The starting design is an antibody Fv modelled against the bacterial small ribosomal subunit protein bS20. It sits across helices rich in lysine and arginine and reaches a short loop beside them. Every structure here is predicted, and every effect on binding is a computed judgment of the modelled interface, with nothing measured.

The target: MANHASAIKRHKQSEKRRERNTSVKSTVRTAVKKVKDAVAAGKADEAKTSLSNAVSELGKAASKGVIHRNNASRKAARLSKLVNEKAK

The starting design: VH: EVQLVESGGGLVRPGRSLRLSCTVSGFTFSDYEMSWVRQAPGKGLEWISFINLTALGGTKEYAASVKGRFTISRDDSKNIAYLQMNSLKTEDTAVYYCTRHPNDLSKSFLSDPMDVWGQGTTVTVSS VL: DIQMTQSPSSLSASVGDRVTITCRTSQDINDSVAWYQQKPGKAPKLLIFDGDILQTGVPSRFSGSGSGTVFTLTISSLQPEDFAAYYCQQTYSTPYTFGQGTRLEIK

Folding the sequences together gives this model.
Amino acid sequence: MANHASAIKRHKQSEKRRERNTSVKSTVRTAVKKVKDAVAAGKADEAKTSLSNAVSELGKAASKGVIHRNNASRKAARLSKLVNEKAK
Amino acid sequence: EVQLVESGGGLVRPGRSLRLSCTVSGFTFSDYEMSWVRQAPGKGLEWISFINLTALGGTKEYAASVKGRFTISRDDSKNIAYLQMNSLKTEDTAVYYCTRHPNDLSKSFLSDPMDVWGQGTTVTVSS
Amino acid sequence: DIQMTQSPSSLSASVGDRVTITCRTSQDINDSVAWYQQKPGKAPKLLIFDGDILQTGVPSRFSGSGSGTVFTLTISSLQPEDFAAYYCQQTYSTPYTFGQGTRLEIK
């Protein structure tokens, strides 16, 4: 019984972490998509504003361990390249 | 159609050098990070090297098993990635795959999988 | 380096079976796992990325689950074309290490 109750508690705590991580990932994906959409639409000012937000959300995701720090930096740099080259 | 085509494999003696080429088509090569992966006969997959976008400094990473002997490079104007393999050992005998990391605007990949693979080129190192 | 330990090393199953392959990591990598299928003499093919997202064109009988350090690939109803080697890979940070693979054979 004690081992069964402990397993249920660990499962519930694991589900809470999964929900927070899912929200963080969804926020990052939405922010990245907004940048890409603005670039595709030729909206340079919107692309630059959206880029600043996406870089911030990538940084937050890295702080929470959802994305590795080096990966977040590369993704931020790739988005910056996209905006600087395509949203003219 | 997105394609990666490896070439340059063959039979070489230990201690010699070989350069592999990966010719890409169907996508804007300069926008994609690339890797090399190898598979020894009857064995699993081993990631061996990575190269970043040229516009972002073209930084390179290597597995410990090849660091100091292999050099990854790219020529974006020719749509070719390269793997220069020096001081070859019998343990380097494998099929070598060129791989692409995704940069798909329709998806927001949060990690670095390999979405496109070449068919591989075989390198045999024996005396 | 993040180590990936895949189990089982080989598996015999019948068409229609539900099969599960497990990958354990040496550290928490969130959902940064990819799964690949490799048929004999062919290049690997991406099935699943970011732990549970199905790559375009991959049949829906394939699914991924897990997070942190334990991940699974499930085939809900095995088909004849599913007999292959399967590899997990951590896609979190370089070096992008693979599991040792699982050979799935027809019984």

Numbering runs sequentially along each chain. Heavy-chain Asp31, Glu33 and Asp112 form salt bridges to the target's Arg74, Lys75, Arg78 and Lys81, with heavy-chain Leu53 and Leu56 packed alongside. Light-chain Asp31 and Asp50 pair with the target's Lys25 and Arg29, and light-chain Tyr92 lies against the target loop from Gly65 to His68. Each mutant is built on, and compared with, the best design so far, called the template.

What happens when heavy-chain Phe109 goes to Gly in CDR-H3 and light-chain Ser32 to Pro in CDR-L1? Predicted binding is about the same, so the template stays. The old residues only graze the target's Lys75 and Val66, and the new ones make no lasting contact. Heavy-chain Ser108 also lets go of the target's Arg29, at no evident net cost.

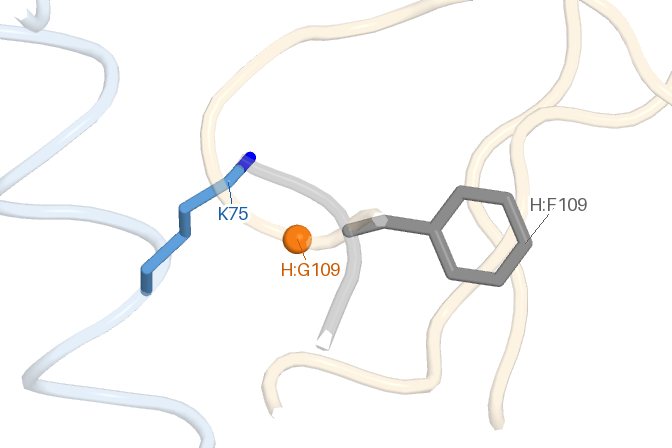
Heavy-chain Phe109 to Gly near the target's Lys75, with the old side chain gray, the new one orange and target residues blue. Here and below, any dashes link polar atoms that lie close in one sampled model; the text follows the consensus of the predictions, so the two can differ.

How does light-chain Asp31 to Phe, in CDR-L1, fare? It brings a predicted gain and becomes the template. The salt bridge to the target's Lys25 gives way to a ring packed against Asn21, Thr22 and Lys25. Light-chain Asp52 takes over the salt bridge, and light-chain Asn30 gains a hydrogen bond to the target's Asn21. Lysine has a long hydrocarbon stem, so the likely benefit is covering that stem while its charged tip still finds a partner.

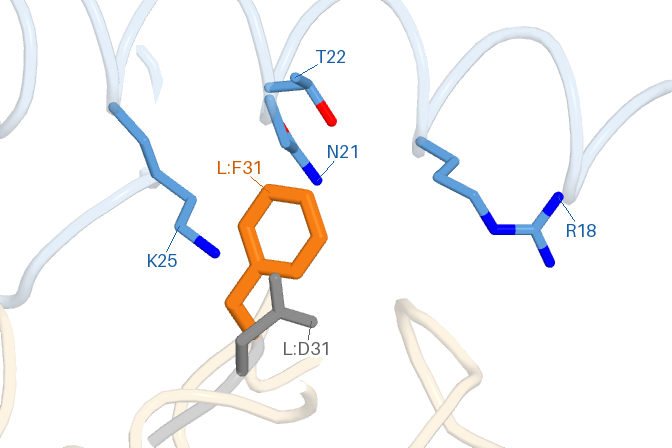
Light-chain Asp31 to Phe, with the target's Arg18, Asn21, Thr22 and Lys25.

What about light-chain Asn30 to Ile together with light-chain Tyr92 to Ile in CDR-L3? Predicted binding is far weaker, and both are dropped. Ile30 keeps the packing but cannot hydrogen-bond to the target's Asn21. Ile92 loses tyrosine's bond to the target's Gly65 backbone and its packing on Ile67, though it gains a backbone bond to Asn71. Heavy-chain Leu110 and Asp112 lose contacts too. Removing two polar anchors may unsettle the fit, but the blame cannot be divided.

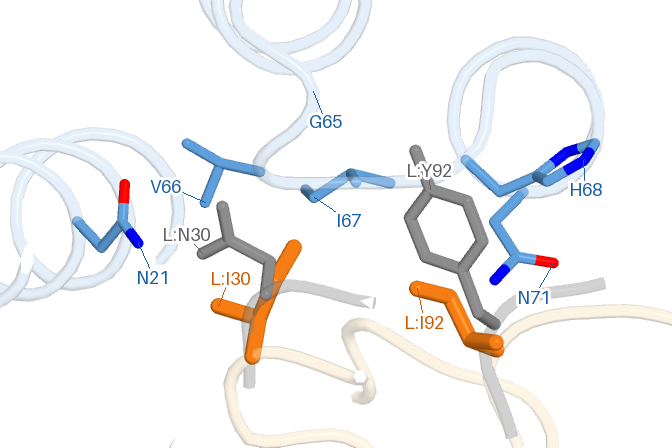
Light-chain Asn30 to Ile and Tyr92 to Ile, with the target's Asn21, Gly65 to His68 and Asn71.

Does heavy-chain Ser106 to Ala, in CDR-H3, matter? Predicted binding hardly moves, and serine stays. Either residue only brushes the target's Lys36, so the hydroxyl seems dispensable, even though a few contacts shift elsewhere.

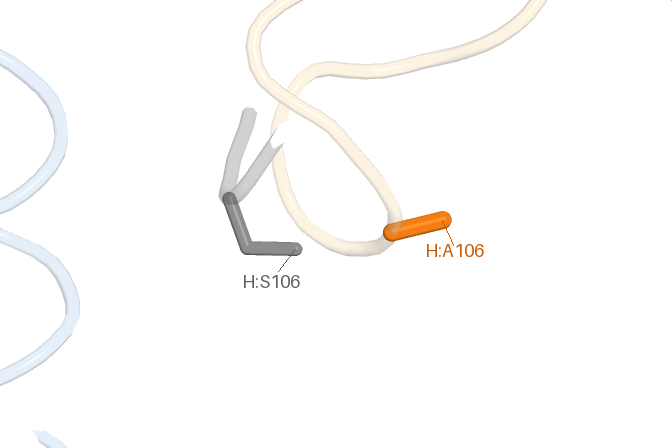
Heavy-chain Ser106 to Ala, with the old binder laid onto the new pose and no target residue near enough to draw.

What follows from light-chain Ser32 to Arg with light-chain Ile53 to Ala in CDR-L2? The result is a large predicted loss, and the template stands. Arg32 reaches the backbone of the target's Gly65 and Val66 with new hydrogen bonds, while position 53 remains at the fringe of the target's Arg29. However, heavy-chain Asp112 loses its salt bridge to the target's Lys75, and heavy-chain Leu110 its backbone bond to Asn71. A long cation may sit poorly against so basic a surface, though neither mutation is tested alone.

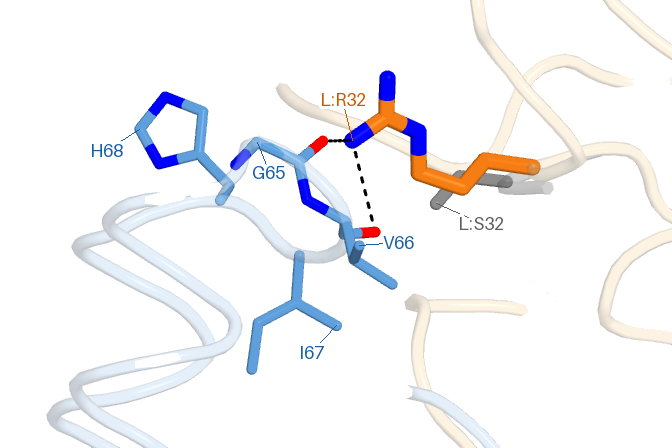
Light-chain Ser32 to Arg beside the target's Gly65, Val66, Ile67 and His68.

How do heavy-chain Phe109 to Trp and light-chain Asn30 to Ser work together? This mutant is expected to be a stronger binder, and both mutations carry forward. Trp109 makes a backbone hydrogen bond to the target's Lys75, which phenylalanine only grazed. Ser30 keeps the packing on the target's Asn21 and Val66 and trades the bond to Asn21 for one to the Val66 backbone. Heavy-chain Leu110 and light-chain Tyr92 add packing on the target loop, suggesting a closer fit to which either mutation may contribute.

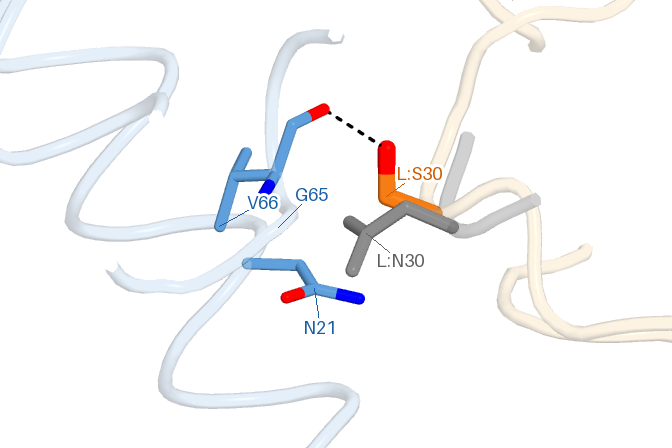
Light-chain Asn30 to Ser, with the target's Asn21, Gly65 and Val66.

What does light-chain Asp50 to Glu do in CDR-L2? Predicted binding is essentially unchanged, so aspartate remains. In this template Asp50 makes a backbone hydrogen bond to the target's Lys25, whereas the longer glutamate packs on Lys25 and forms salt bridges to it and Arg29. Exposed charge pairs compete with water, which may be why they add so little.

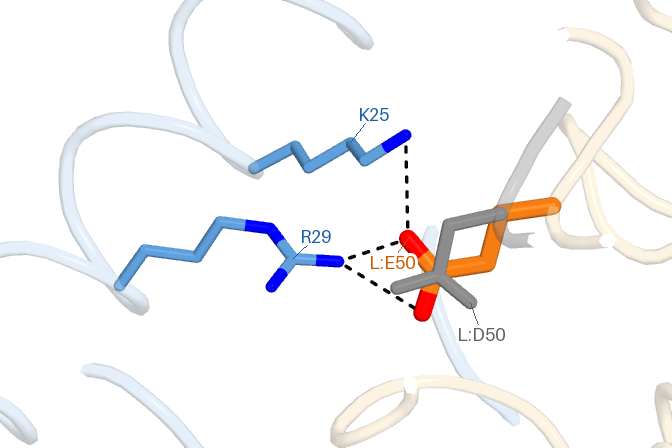
Light-chain Asp50 to Glu, with the target's Lys25 and Arg29.

And heavy-chain Leu110 to Asp, in CDR-H3, with light-chain Asp50 to Val? Predicted binding stays level, and neither is kept. Leucine touches the target's Lys25, Val28, Arg29, Ile67 and Asn71, while aspartate retains only Ile67. Val50 keeps the backbone bond to the target's Lys25 and packs against it. New CDR-H2 packing on the target's Arg74 and Lys81 may offset what is lost.

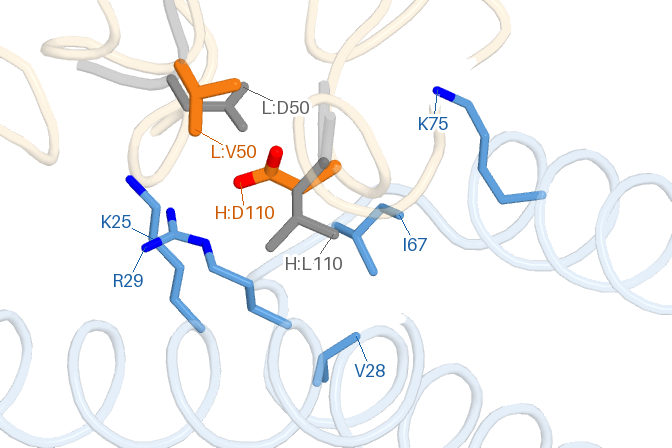
Heavy-chain Leu110 to Asp and light-chain Asp50 to Val, with the target's Lys25, Val28, Arg29, Ile67 and Lys75.

What if heavy-chain Asn52 goes to Glu in CDR-H2 and light-chain Ser30 goes back to Asn? Predicted binding is weaker, and the template holds. Glu52 packs on the target's Arg74, which asparagine hardly reached, but forms no salt bridge, and heavy-chain Phe50 loses its place on that arginine. Asn30 regains the bond to the target's Asn21 and surrenders the one to Val66. Either exchange could be responsible.

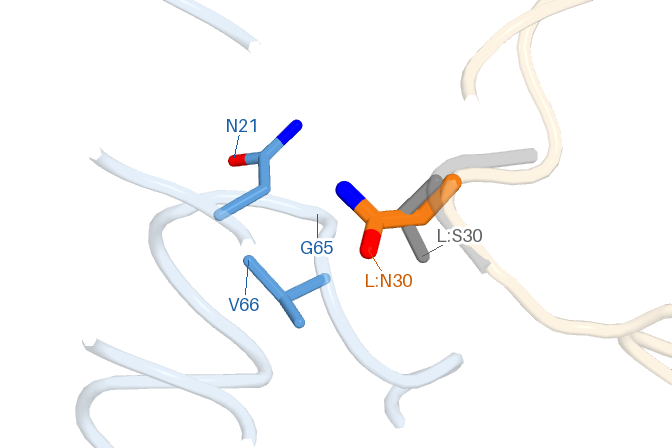
Light-chain Ser30 to Asn, with the target's Asn21, Gly65 and Val66.

Where do heavy-chain Ser108 to Asp, in CDR-H3, and light-chain Ser30 to Ala lead? They give no clear predicted gain or loss and are set aside. Asp108 preserves serine's contacts with the target's Arg29 and adds a salt bridge to Lys36. Ala30 keeps its packing but has no hydroxyl for the target's Val66 backbone. The effects may cancel, or both may be small.

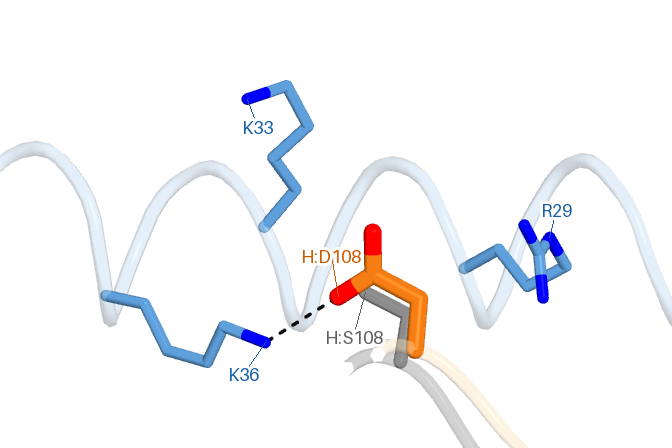
Heavy-chain Ser108 to Asp, with the target's Arg29, Lys33 and Lys36.

What comes of heavy-chain Asn103 to Gly, in CDR-H3, with light-chain Ser32 to Phe? Predicted binding is stronger, and this mutant becomes the template. Phe32 packs on the target's Ile67, where serine only skimmed Val66. Position 103 stays at the edge of the target's Arg78, while heavy-chain Leu53 and Leu56 gain packing on Lys81 and heavy-chain Leu110 loses some contacts. A ring against isoleucine is a good hydrophobic match, and glycine may let CDR-H3 settle, but their shares are unknown.

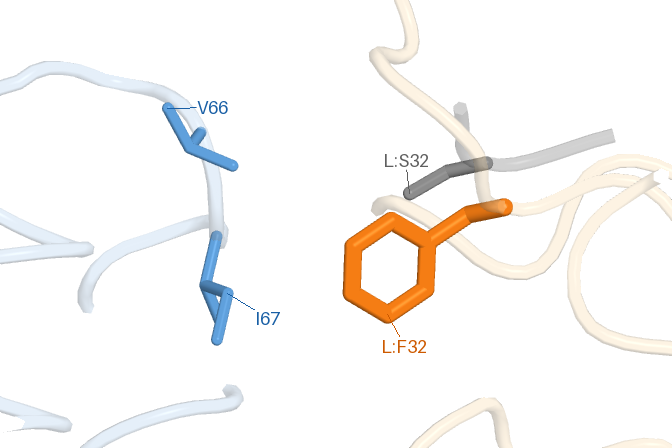
Light-chain Ser32 to Phe, with the target's Val66 and Ile67.

How about heavy-chain Lys107 to Leu, in CDR-H3, with light-chain Thr94 to Asp in CDR-L3? The pair gives a predicted loss and is discarded. The backbone bond at position 107 moves from the target's Arg29 to Lys36, and heavy-chain Trp109 loses its packing on the target's Val32 and Lys36. Position 94 has no stable contact in either form. A shifted CDR-H3 is a plausible cause, though an indirect effect of Asp94 is possible.

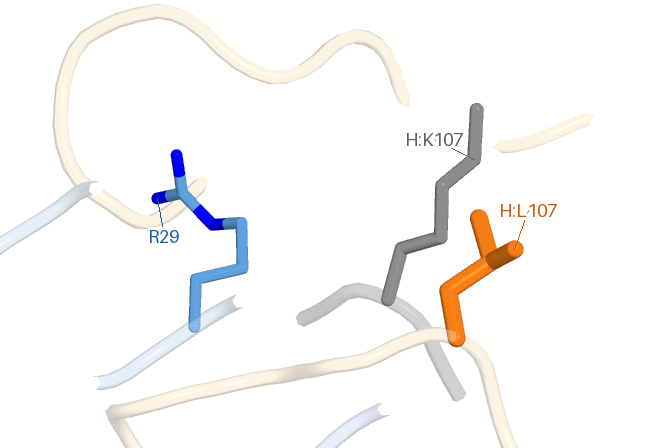
Heavy-chain Lys107 to Leu near the target's Arg29.

What happens when heavy-chain Asn52 to Glu is paired with heavy-chain Leu56 to Ala, both in CDR-H2? This mutant is expected to be a much weaker binder and is not kept. Glu52 again only packs on the target's Arg74. Leu56 covers the target's Ala77, Arg78 and Lys81, whereas alanine holds none of them, and heavy-chain Leu53 slips off Lys81. Losing this hydrophobic cover probably hurts, but Glu52 may share the cost.

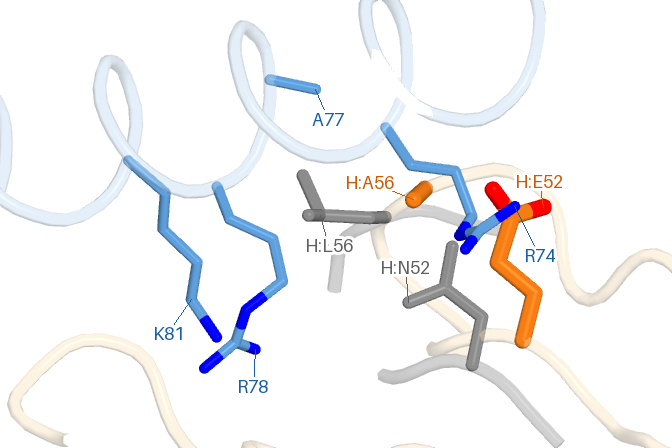
Heavy-chain Leu56 to Ala and Asn52 to Glu, with the target's Arg74, Ala77, Arg78 and Lys81.

What is the effect of heavy-chain Asp31 to Trp, in CDR-H1, with light-chain Asp50 to Glu? Predicted binding is much as before, leaving the template in place. Trp31 gives up a salt bridge to the target's Lys81 but escapes the like charge of Glu85, packs on Lys86 and makes a backbone bond to Arg78. Glu50 adds a salt bridge to the target's Lys25 and packing on Arg29. Since Glu50 was neutral earlier, the exchange at position 31 is probably about even too.

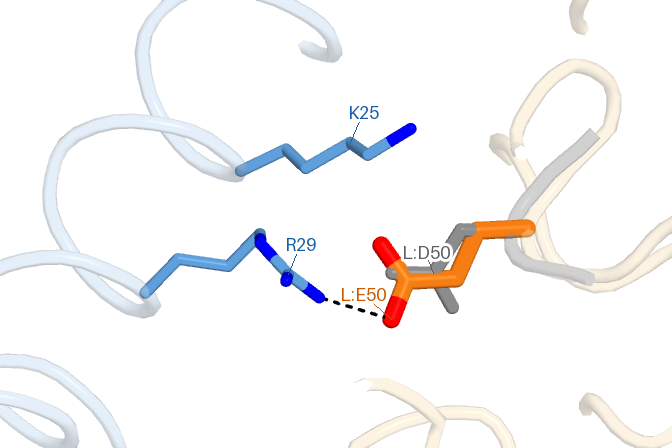
Light-chain Asp50 to Glu, with the target's Lys25 and Arg29.

How does heavy-chain Leu56 to Trp fare alone? Predicted binding is weaker, so leucine stays. Tryptophan still packs on the target's Ala77 and Lys81 but misses Arg78, and heavy-chain Leu53 again loses Lys81. Taken with the alanine mutant, this suggests a site that suits a medium-sized hydrophobic side chain.

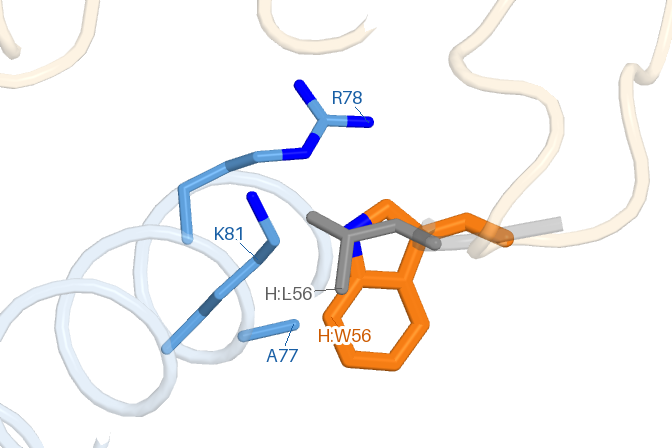
Heavy-chain Leu56 to Trp, with the target's Ala77, Arg78 and Lys81.

What does light-chain Thr91 to Glu do in CDR-L3? It produces a predicted loss, and threonine is retained. Both residues make only marginal contact with the target's Asn71, so direct contacts do not explain the result. The effect may be indirect, as heavy-chain Glu33, Lys107 and Trp109 each lose a contact.

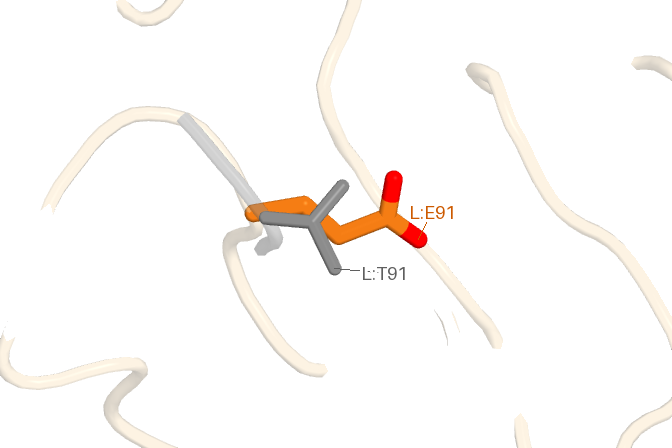
Light-chain Thr91 to Glu, with no target residue near enough to draw.

What about heavy-chain Lys107 to Thr with light-chain Tyr92 to Glu? Predicted binding is far weaker, and both are dropped. Thr107 loses the backbone bond to the target's Arg29. Glu92 still packs on the target's Ile67 and His68 and gains hydrogen bonds to His68 and Asn71, but the bond to Gly65 goes, as does that of light-chain Ser30 to Val66. Both mutants lacking Tyr92 show large predicted losses, which points to the tyrosine, although each carries a second mutation.

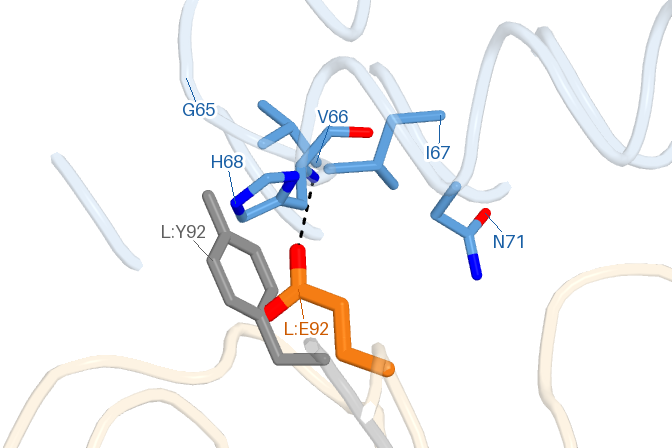
Light-chain Tyr92 to Glu, with the target's Gly65 to His68 and Asn71.

The best design overall carries heavy-chain Asn103 to Gly and Phe109 to Trp, with light-chain Asn30 to Ser, Asp31 to Phe and Ser32 to Phe. It is expected to be a far stronger binder than the starting design, and its interface is predicted with confidence.

Its sequence: VH: EVQLVESGGGLVRPGRSLRLSCTVSGFTFSDYEMSWVRQAPGKGLEWISFINLTALGGTKEYAASVKGRFTISRDDSKNIAYLQMNSLKTEDTAVYYCTRHPGDLSKSWLSDPMDVWGQGTTVTVSS VL: DIQMTQSPSSLSASVGDRVTITCRTSQDISFFVAWYQQKPGKAPKLLIFDGDILQTGVPSRFSGSGSGTVFTLTISSLQPEDFAAYYCQQTYSTPYTFGQGTRLEIK

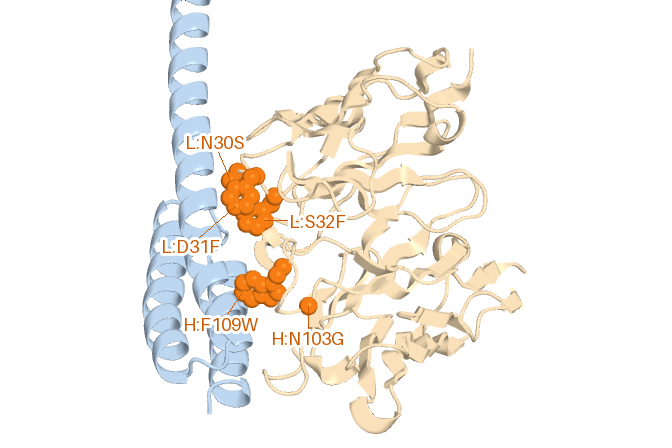
The whole final complex, with the target pale blue, the binder pale orange and side chains that differ from the start as orange spheres.

For this target, the predictions favor hydrophobic cover over its lysine and arginine stems and nonpolar patches, with acids nearby to meet the charges. That means phenylalanine at light-chain 31 on the target's Lys25 and Val66, and leucine at heavy-chain 56 across Ala77, Arg78 and Lys81. With less certainty, since each arrived in a pair, it also means phenylalanine at light-chain 32 on the target's Ile67 and tryptophan at heavy-chain 109 among Val32, Lys36, Lys75, Arg78 and Leu79. The target loop appears best held by light-chain Tyr92 and a small residue at light-chain 30. Heavy-chain Glu33 and Asp112 supply salt bridges to the target's Arg74, Lys75 and Arg78, and light-chain Asp50 and Asp52 to Arg29 and Lys25.

Extra acids bring no predicted gain, despite the target's positive charge. The predictions argue against tryptophan at heavy-chain 56 and glutamate at light-chain 91. From paired mutations, they also caution against replacing light-chain Tyr92 or heavy-chain Lys107, shrinking heavy-chain Leu56, or placing arginine at light-chain 32 or glutamate at heavy-chain 52.